The target is nitrile hydratase: MSEDHGHDHAEIGPEDEHPGLQWDVSLSERAKRSLAMHELLIEKGVVTNEEVETASNNLRRRTPADGAKVVAKAWADPEFKQRLLDDAREAVYELGYSLAHDAELSVVENTKDVHHVVVCTLCSCYPSSLLGPPPDWYKSFAYRQRTVIEPRSVMREFGLELSQDIQVRVVDSSADQRYLVLPERPAGTDGLTEEQLADLVTRDSMIGVTNPLSPEGAPIS

The starting binder is: MKILEIMFFGDILAFKILKDDGSEVQVEFTLEGKMLLDVDVFGDADDDEFEEIFDLVIDDLREKMR

Co-folded model of the target and the binder:
Amino acid sequence: MSEDHGHDHAEIGPEDEHPGLQWDVSLSERAKRSLAMHELLIEKGVVTNEEVETASNNLRRRTPADGAKVVAKAWADPEFKQRLLDDAREAVYELGYSLAHDAELSVVENTKDVHHVVVCTLCSCYPSSLLGPPPDWYKSFAYRQRTVIEPRSVMREFGLELSQDIQVRVVDSSADQRYLVLPERPAGTDGLTEEQLADLVTRDSMIGVTNPLSPEGAPIS
Amino acid sequence: MKILEIMFFGDILAFKILKDDGSEVQVEFTLEGKMLLDVDVFGDADDDEFEEIFDLVIDDLREKMR
């Protein structure tokens, strides 16, 4: 299906035409390199083709829906929200979610005055048990570097223009620490069920590059 | 080429590798228990370089997958 996608929507980017491409390995290049290493692992007998296919299918089935349920619960239940902010691992365990790694999970709360965005500058670490697999852009060197230096520009590329009154905090993950953003509950959501609230929570809002959807289904700027 | 750093971030085993030309490659193996879920390679490597990278990292990868 896919030709070279370089012709598309990104060709008009700021100066340099594709400034992100200078700092970021293209999606097709990452895919090619990943495939080459997979093929070598198969050739050397480290994994089988069936194991690679099984792992790929398992990874693709993970979704951010579990994280969205955690956020929706916190929006609806102030006591749960407090427990989540105090000890995220225990709080998500109350909902039946077990974190897949030894690192601590910290939930960082967005408010009217503070907006958090998550990055892992050293690798691709990510709370995948709650968010599903990380998107390719999250793993890119461009995201890792630019988010620390120019977080507002990164968010703007996702359509989010935060008021200058809002403090932007970049939270950098480590071997011992993972982060999930608790976005601010959208206006106009009184009376929505937790299930309806969870529908407003997107993967990208739990990373922090966007806000949640409005009750009308539109991204909040 | 040589390994500059080996990092284990819960589910990610990552190798930062310095090539002879001074450029870096990072290889990330995503693991769940003993199962290899994904591998990502960041940076440039030709076929001969991939073989050399494999030789550098394979013992540590096999150990994590045991």

All structures here are generated by a model, and every effect on binding is predicted from them, not measured.

## V39Q

The binder's Val39, on strand 4, rests against the target's Met37 and His38 and makes a backbone hydrogen bond to Ser34. With V39Q, predicted binding is far weaker, so the starting design remains the incumbent. No reliable pose emerges, but the likely trouble is a polar amide placed where a compact hydrophobic group covered the target helix.

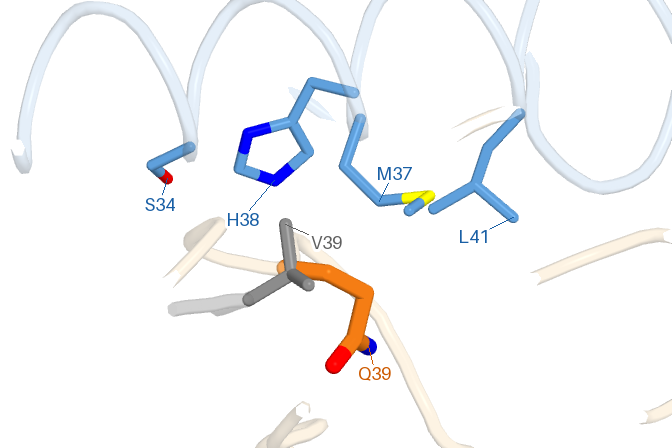
V39Q laid onto the incumbent's pose, with the old side chain gray, the new one orange, and target residues Ser34, Met37, His38 and Leu41 blue. Dashes in these pictures mark polar contacts in a single prediction; the description keeps to bonds found in a majority of the models.

## V41K

Further along that strand, V41K replaces a valine that contacts the target's Arg33 and Met37. Predicted affinity decreases sharply, and valine stays. The variant cannot be placed with confidence; presumably a long, positively charged side chain is unwelcome between an arginine and a methionine.

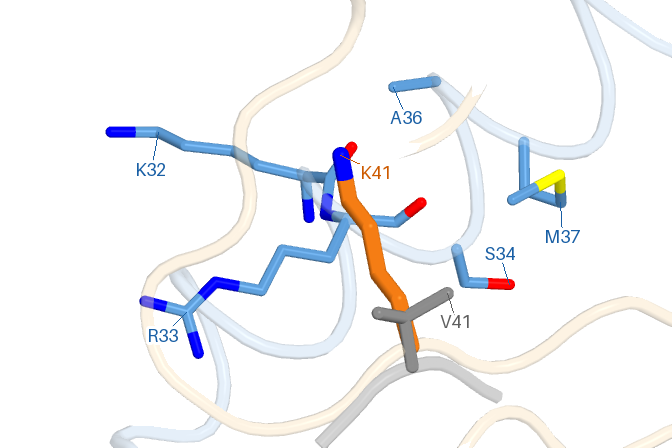
V41K overlaid on the incumbent's pose, near target Arg33, Ser34 and Met37.

## G43Q

G43Q adds a side chain to a binder loop glycine whose backbone hydrogen-bonds to the target's Arg33. The edit is expected to hurt badly and is dropped. There is no trustworthy structure to inspect, though glutamine may crowd the target helix or resist a backbone conformation that glycine adopts easily.

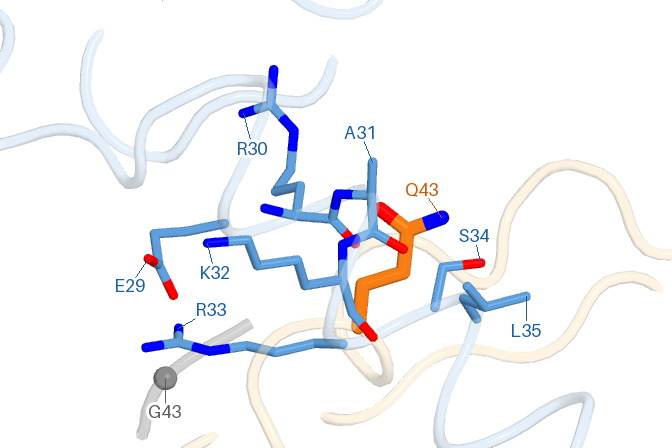
G43Q laid onto the incumbent's pose, beside target residues Glu29 through Leu35.

## I53K

Ile53, on the binder's helix, only grazes the target's Met37. Predicted affinity for I53K is much lower, and the incumbent stands. The model finds no convincing pose, and so slight a contact hardly explains the loss. Perhaps isoleucine supports the binder's own fold, where a charge would be costly.

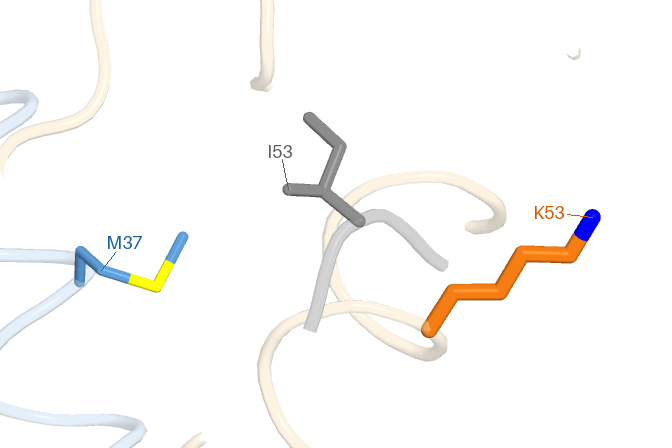
I53K superposed on the incumbent's pose, with target Met37.

## V39I

V39I adds one carbon to the binder valine that meets the target's Ser34, Met37 and His38. Predicted binding is about the same, so valine is retained. Ile39 still covers Met37 and His38 but lacks the backbone bond to Ser34, while the binder's Asp40 and Leu61 pick up the target's Trp23 and Leu41, respectively. Set beside V39Q, this suggests that hydrophobic character matters more here than exact size.

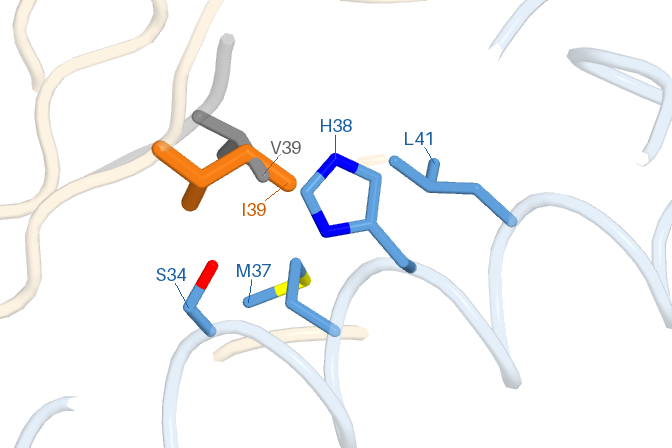
V39I with target Ser34, Met37, His38 and Leu41.

## F29H

On binder strand 3, F29H swaps a phenylalanine that brushes the target's Met37 and Leu41 for a smaller, polar ring. This is expected to diminish binding greatly and is not kept. The pose is too uncertain to read. Phe29 may help join the binder's core to this hydrophobic patch, a role histidine would fill poorly.

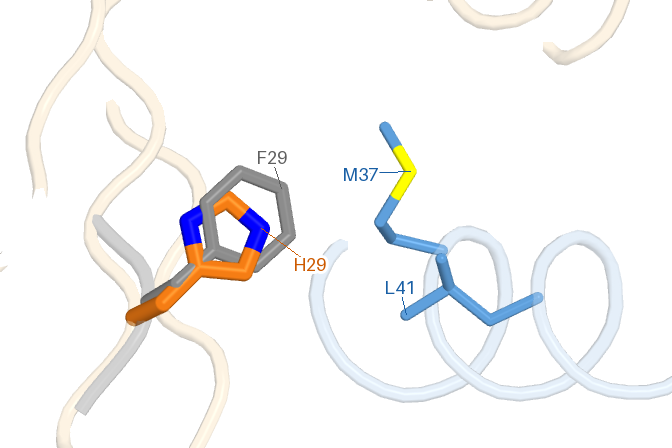
F29H laid onto the incumbent's pose, near target Met37 and Leu41.

## F50L

Phe50, on the binder's helix, lies across the target's Arg33, Ala36 and Met37. With F50L, predicted affinity increases, and this variant becomes the incumbent. Leucine keeps only the Met37 contact, but the binder's Phe29 now settles against target Leu41, and its Ile53 against target Met37. Removing the bulky ring probably lets the neighbouring side chains seat more closely.

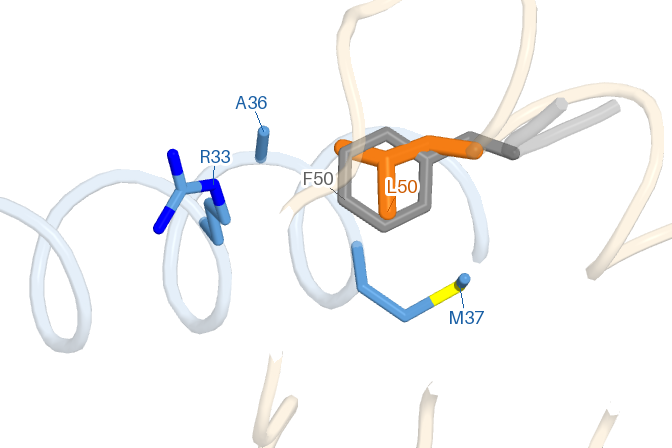
F50L against target Arg33, Ala36 and Met37.

## E32Y

E32Y replaces a strand 3 glutamate that forms a salt bridge with the target's Arg62. Predicted binding is weaker, so glutamate stays. Tyrosine scarcely engages the arginine, although the binder's Phe9 gains a contact with target Cys125. The lost charge pair is the simplest explanation.

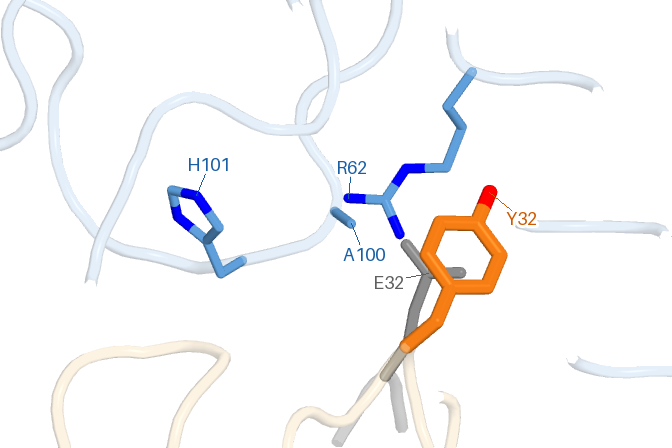
E32Y near target Arg62, Ala100 and His101.

## L50A

L50A trims the incumbent's new leucine, which leans on the target's Met37, to a methyl group. The edit is expected to hurt, and Leu50 is retained. Alanine barely reaches target Met37 and Leu40, and a new contact between binder Phe9 and target Cys125 evidently does not compensate. The position seems to suit an intermediate size: enough to fill the space, without phenylalanine's bulk.

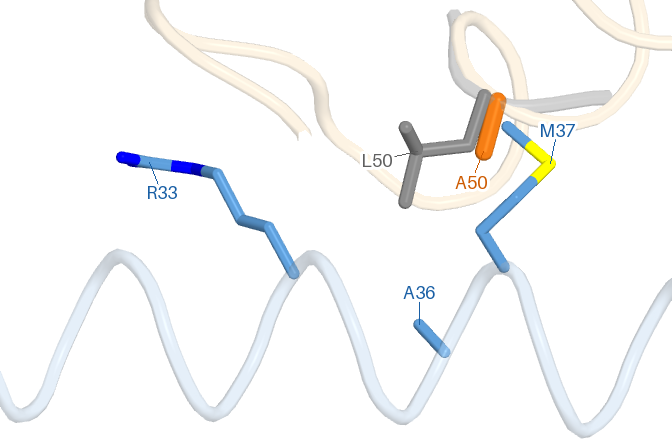
L50A with target Arg33, Ala36 and Met37.

## R62Y

The binder has its own Arg62, late in the helix, which skims the target's Lys44 and Val46. R62Y leaves predicted affinity essentially unchanged and is not carried forward. The tyrosine ring does settle onto Val46, but this apparently peripheral contact may be worth no more than what arginine offered.

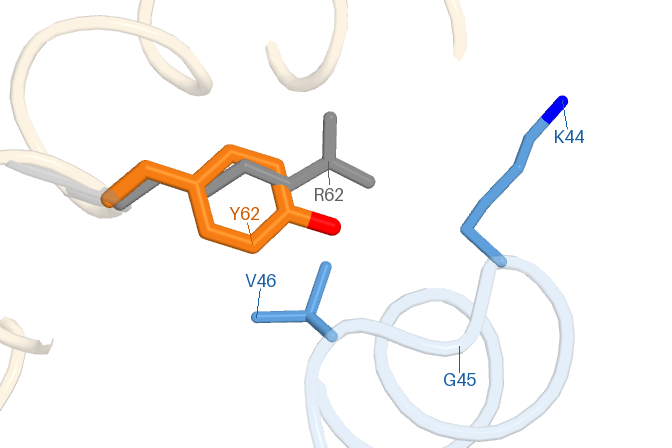
R62Y beside target Lys44, Gly45 and Val46.

## F54L

F54L shrinks a binder helix residue that spans the target's Leu40, Leu41, Lys44 and Val46. Predicted binding is stronger, and the edit joins F50L in the incumbent. Leu54 keeps Leu40 and Leu41 and trades the other two for Met37. Nearby, binder Leu50 gains target Arg33 and binder Glu51 gains target Lys44, though the binder also loses Ile53's contact with Met37 and Val41's backbone bond to Ser34. Leucine plausibly lets the two helices mesh better.

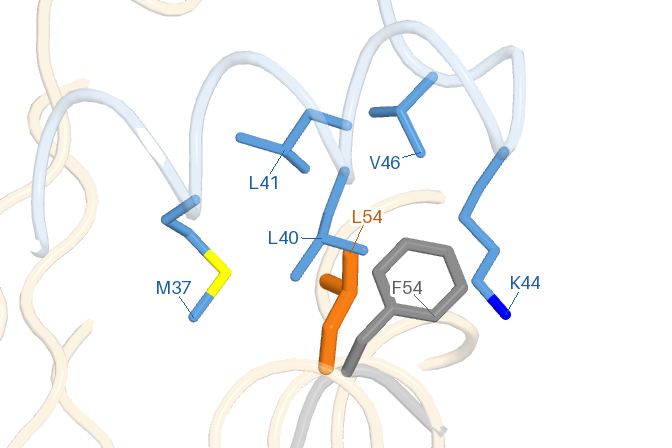
F54L among target Met37, Leu40, Leu41, Lys44 and Val46.

## F8D

Phe8, on binder strand 1, makes only glancing contact with the target's Ala175, and F8D turns it into a small acid. Predicted affinity is far higher, so the incumbent takes on this edit too. Aspartate is just as loosely engaged with Ala175, and binder Val41 loses its contact with target Met37, so the contacts do not explain the gain. Shedding an underused hydrophobic ring or altering longer-range electrostatics could contribute, but both are conjecture.

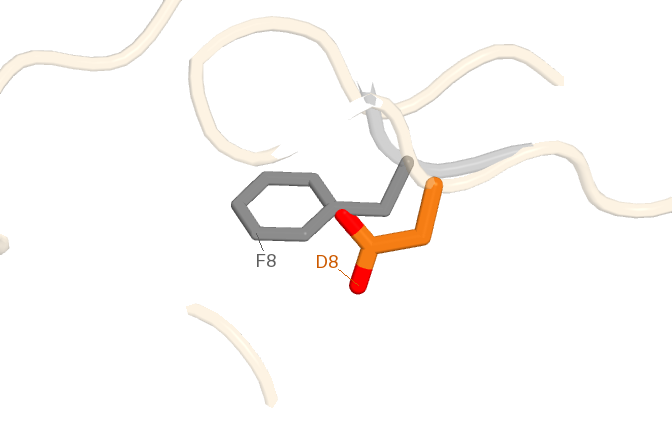
F8D, with no target residue close enough to be drawn.

## L31F

L31F enlarges a strand 3 leucine that has no consistent contact with the target. Predicted binding holds about level, and leucine stays. Phenylalanine finds no steady partner either, and the binder's Glu32 loses a contact with target Ala100. The extra bulk probably points where the target cannot use it.

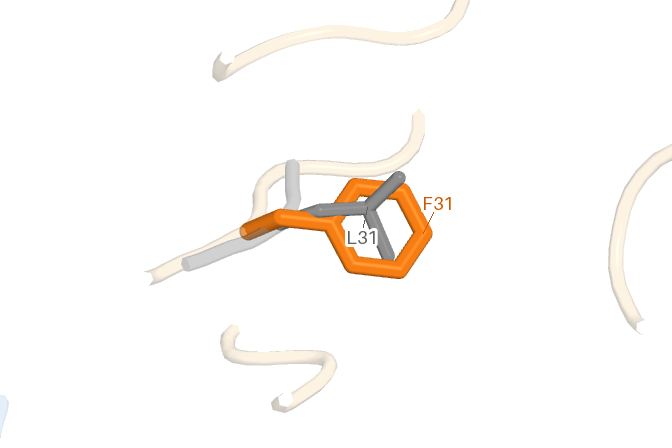
L31F, with no target residue near enough to appear.

## D55L

Asp55, on the binder's helix, forms a salt bridge with the target's Lys44. D55L is expected to make little difference, and the incumbent is unchanged. Leucine gives up the bridge and merely brushes the lysine. This pair may be worth little because water competes for both charges, or because binder Glu51 also contacts Lys44.

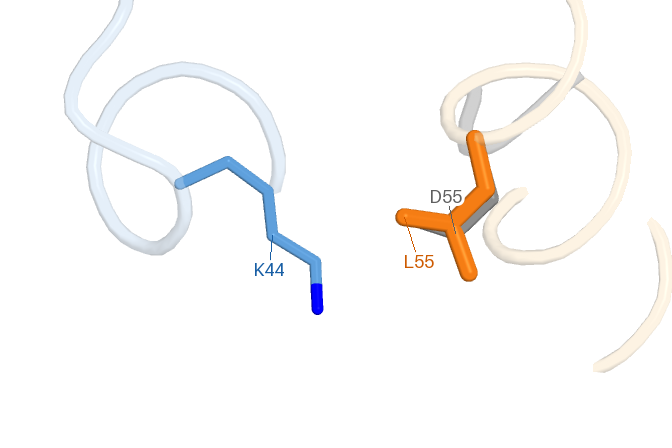
D55L next to target Lys44.

## V41I

V41I lengthens the strand 4 valine, which in the incumbent sits against the target's Arg33. Predicted affinity hardly moves, so valine is kept. Isoleucine holds Arg33 and also reaches target Met37. Together with V41K, this suggests a site that accepts either branched hydrophobic residue but objects to a long, charged one.

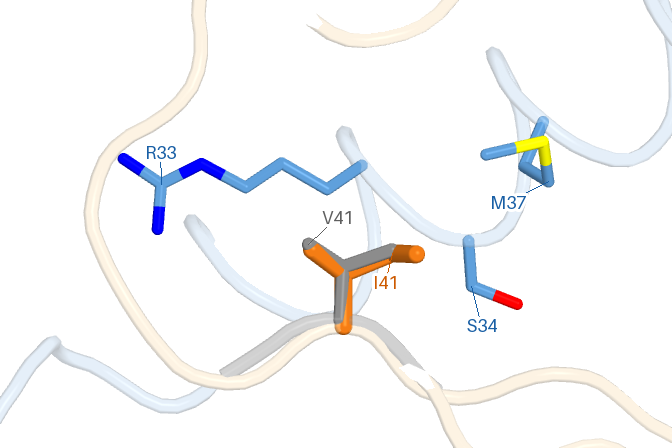
V41I with target Arg33, Ser34 and Met37.

## E28Y

Glu28, on binder strand 3, touches the target's Cys123, hydrogen-bonds to Ser124 and forms a salt bridge with Arg144. With E28Y, predicted affinity decreases, and glutamate remains. Tyrosine contacts Cys123 and Arg144 and hydrogen-bonds to the arginine, but the charge pair and the Ser124 bond are gone, as is the bond from binder Gln26 to the backbone of target Leu122. The ring seems a poor substitute for a carboxylate that ties this polar network together.

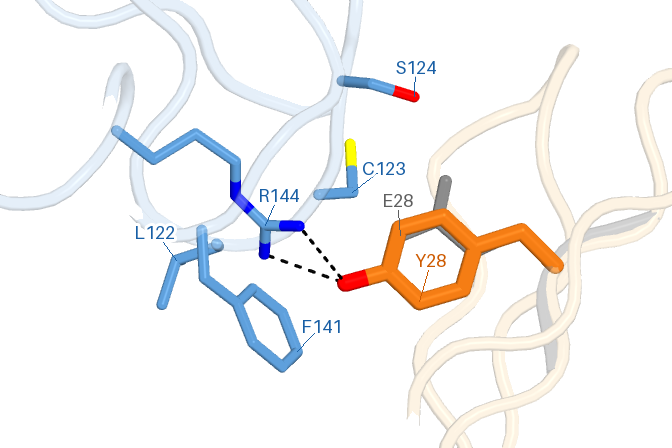
E28Y among target Leu122, Cys123, Ser124, Phe141 and Arg144.

## What the predictions favor

The best design of the series carries F8D+F50L+F54L, and its predicted binding is far stronger than the starting binder's, with a confidently modelled interface. Its sequence is: MKILEIMDFGDILAFKILKDDGSEVQVEFTLEGKMLLDVDVFGDADDDELEEILDLVIDDLREKMR

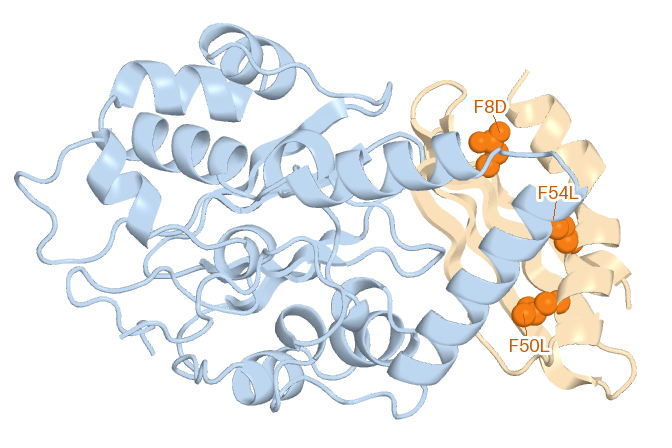
The whole final complex, with the target pale blue, the binder pale orange and the side chains changed by F8D+F50L+F54L as orange spheres.

The predictions favor a binder that covers the target's Met37, Leu40 and Leu41 with moderately sized hydrophobic side chains. That means valine or isoleucine at binder positions 39 and 41, and leucine at 50 and 54, where phenylalanine does less well; alanine at 50 appears too small. They also favor keeping the binder's Phe29 and Ile53, possibly as support for the fold, and Gly43 beside the target's Arg33.

Around that patch, the modelled interface pairs acids with target arginines: binder Glu28 with Arg144 and Glu32 with Arg62, each preferred to tyrosine. The binder's Asp55 bridge to target Lys44 looks dispensable, whereas aspartate at binder position 8 is strongly preferred to phenylalanine for reasons the contacts leave open. The binder's Phe9 and Ile12 cover the target loop around Cys123, and its Asp40 and Phe42 meet target Lys139, though no variant tests them.

The predictions argue against polar or charged replacements like those tried at binder positions 29, 39, 41 and 53, and against glutamine at 43. Adding an aromatic ring at 31 or 62 brings no expected benefit.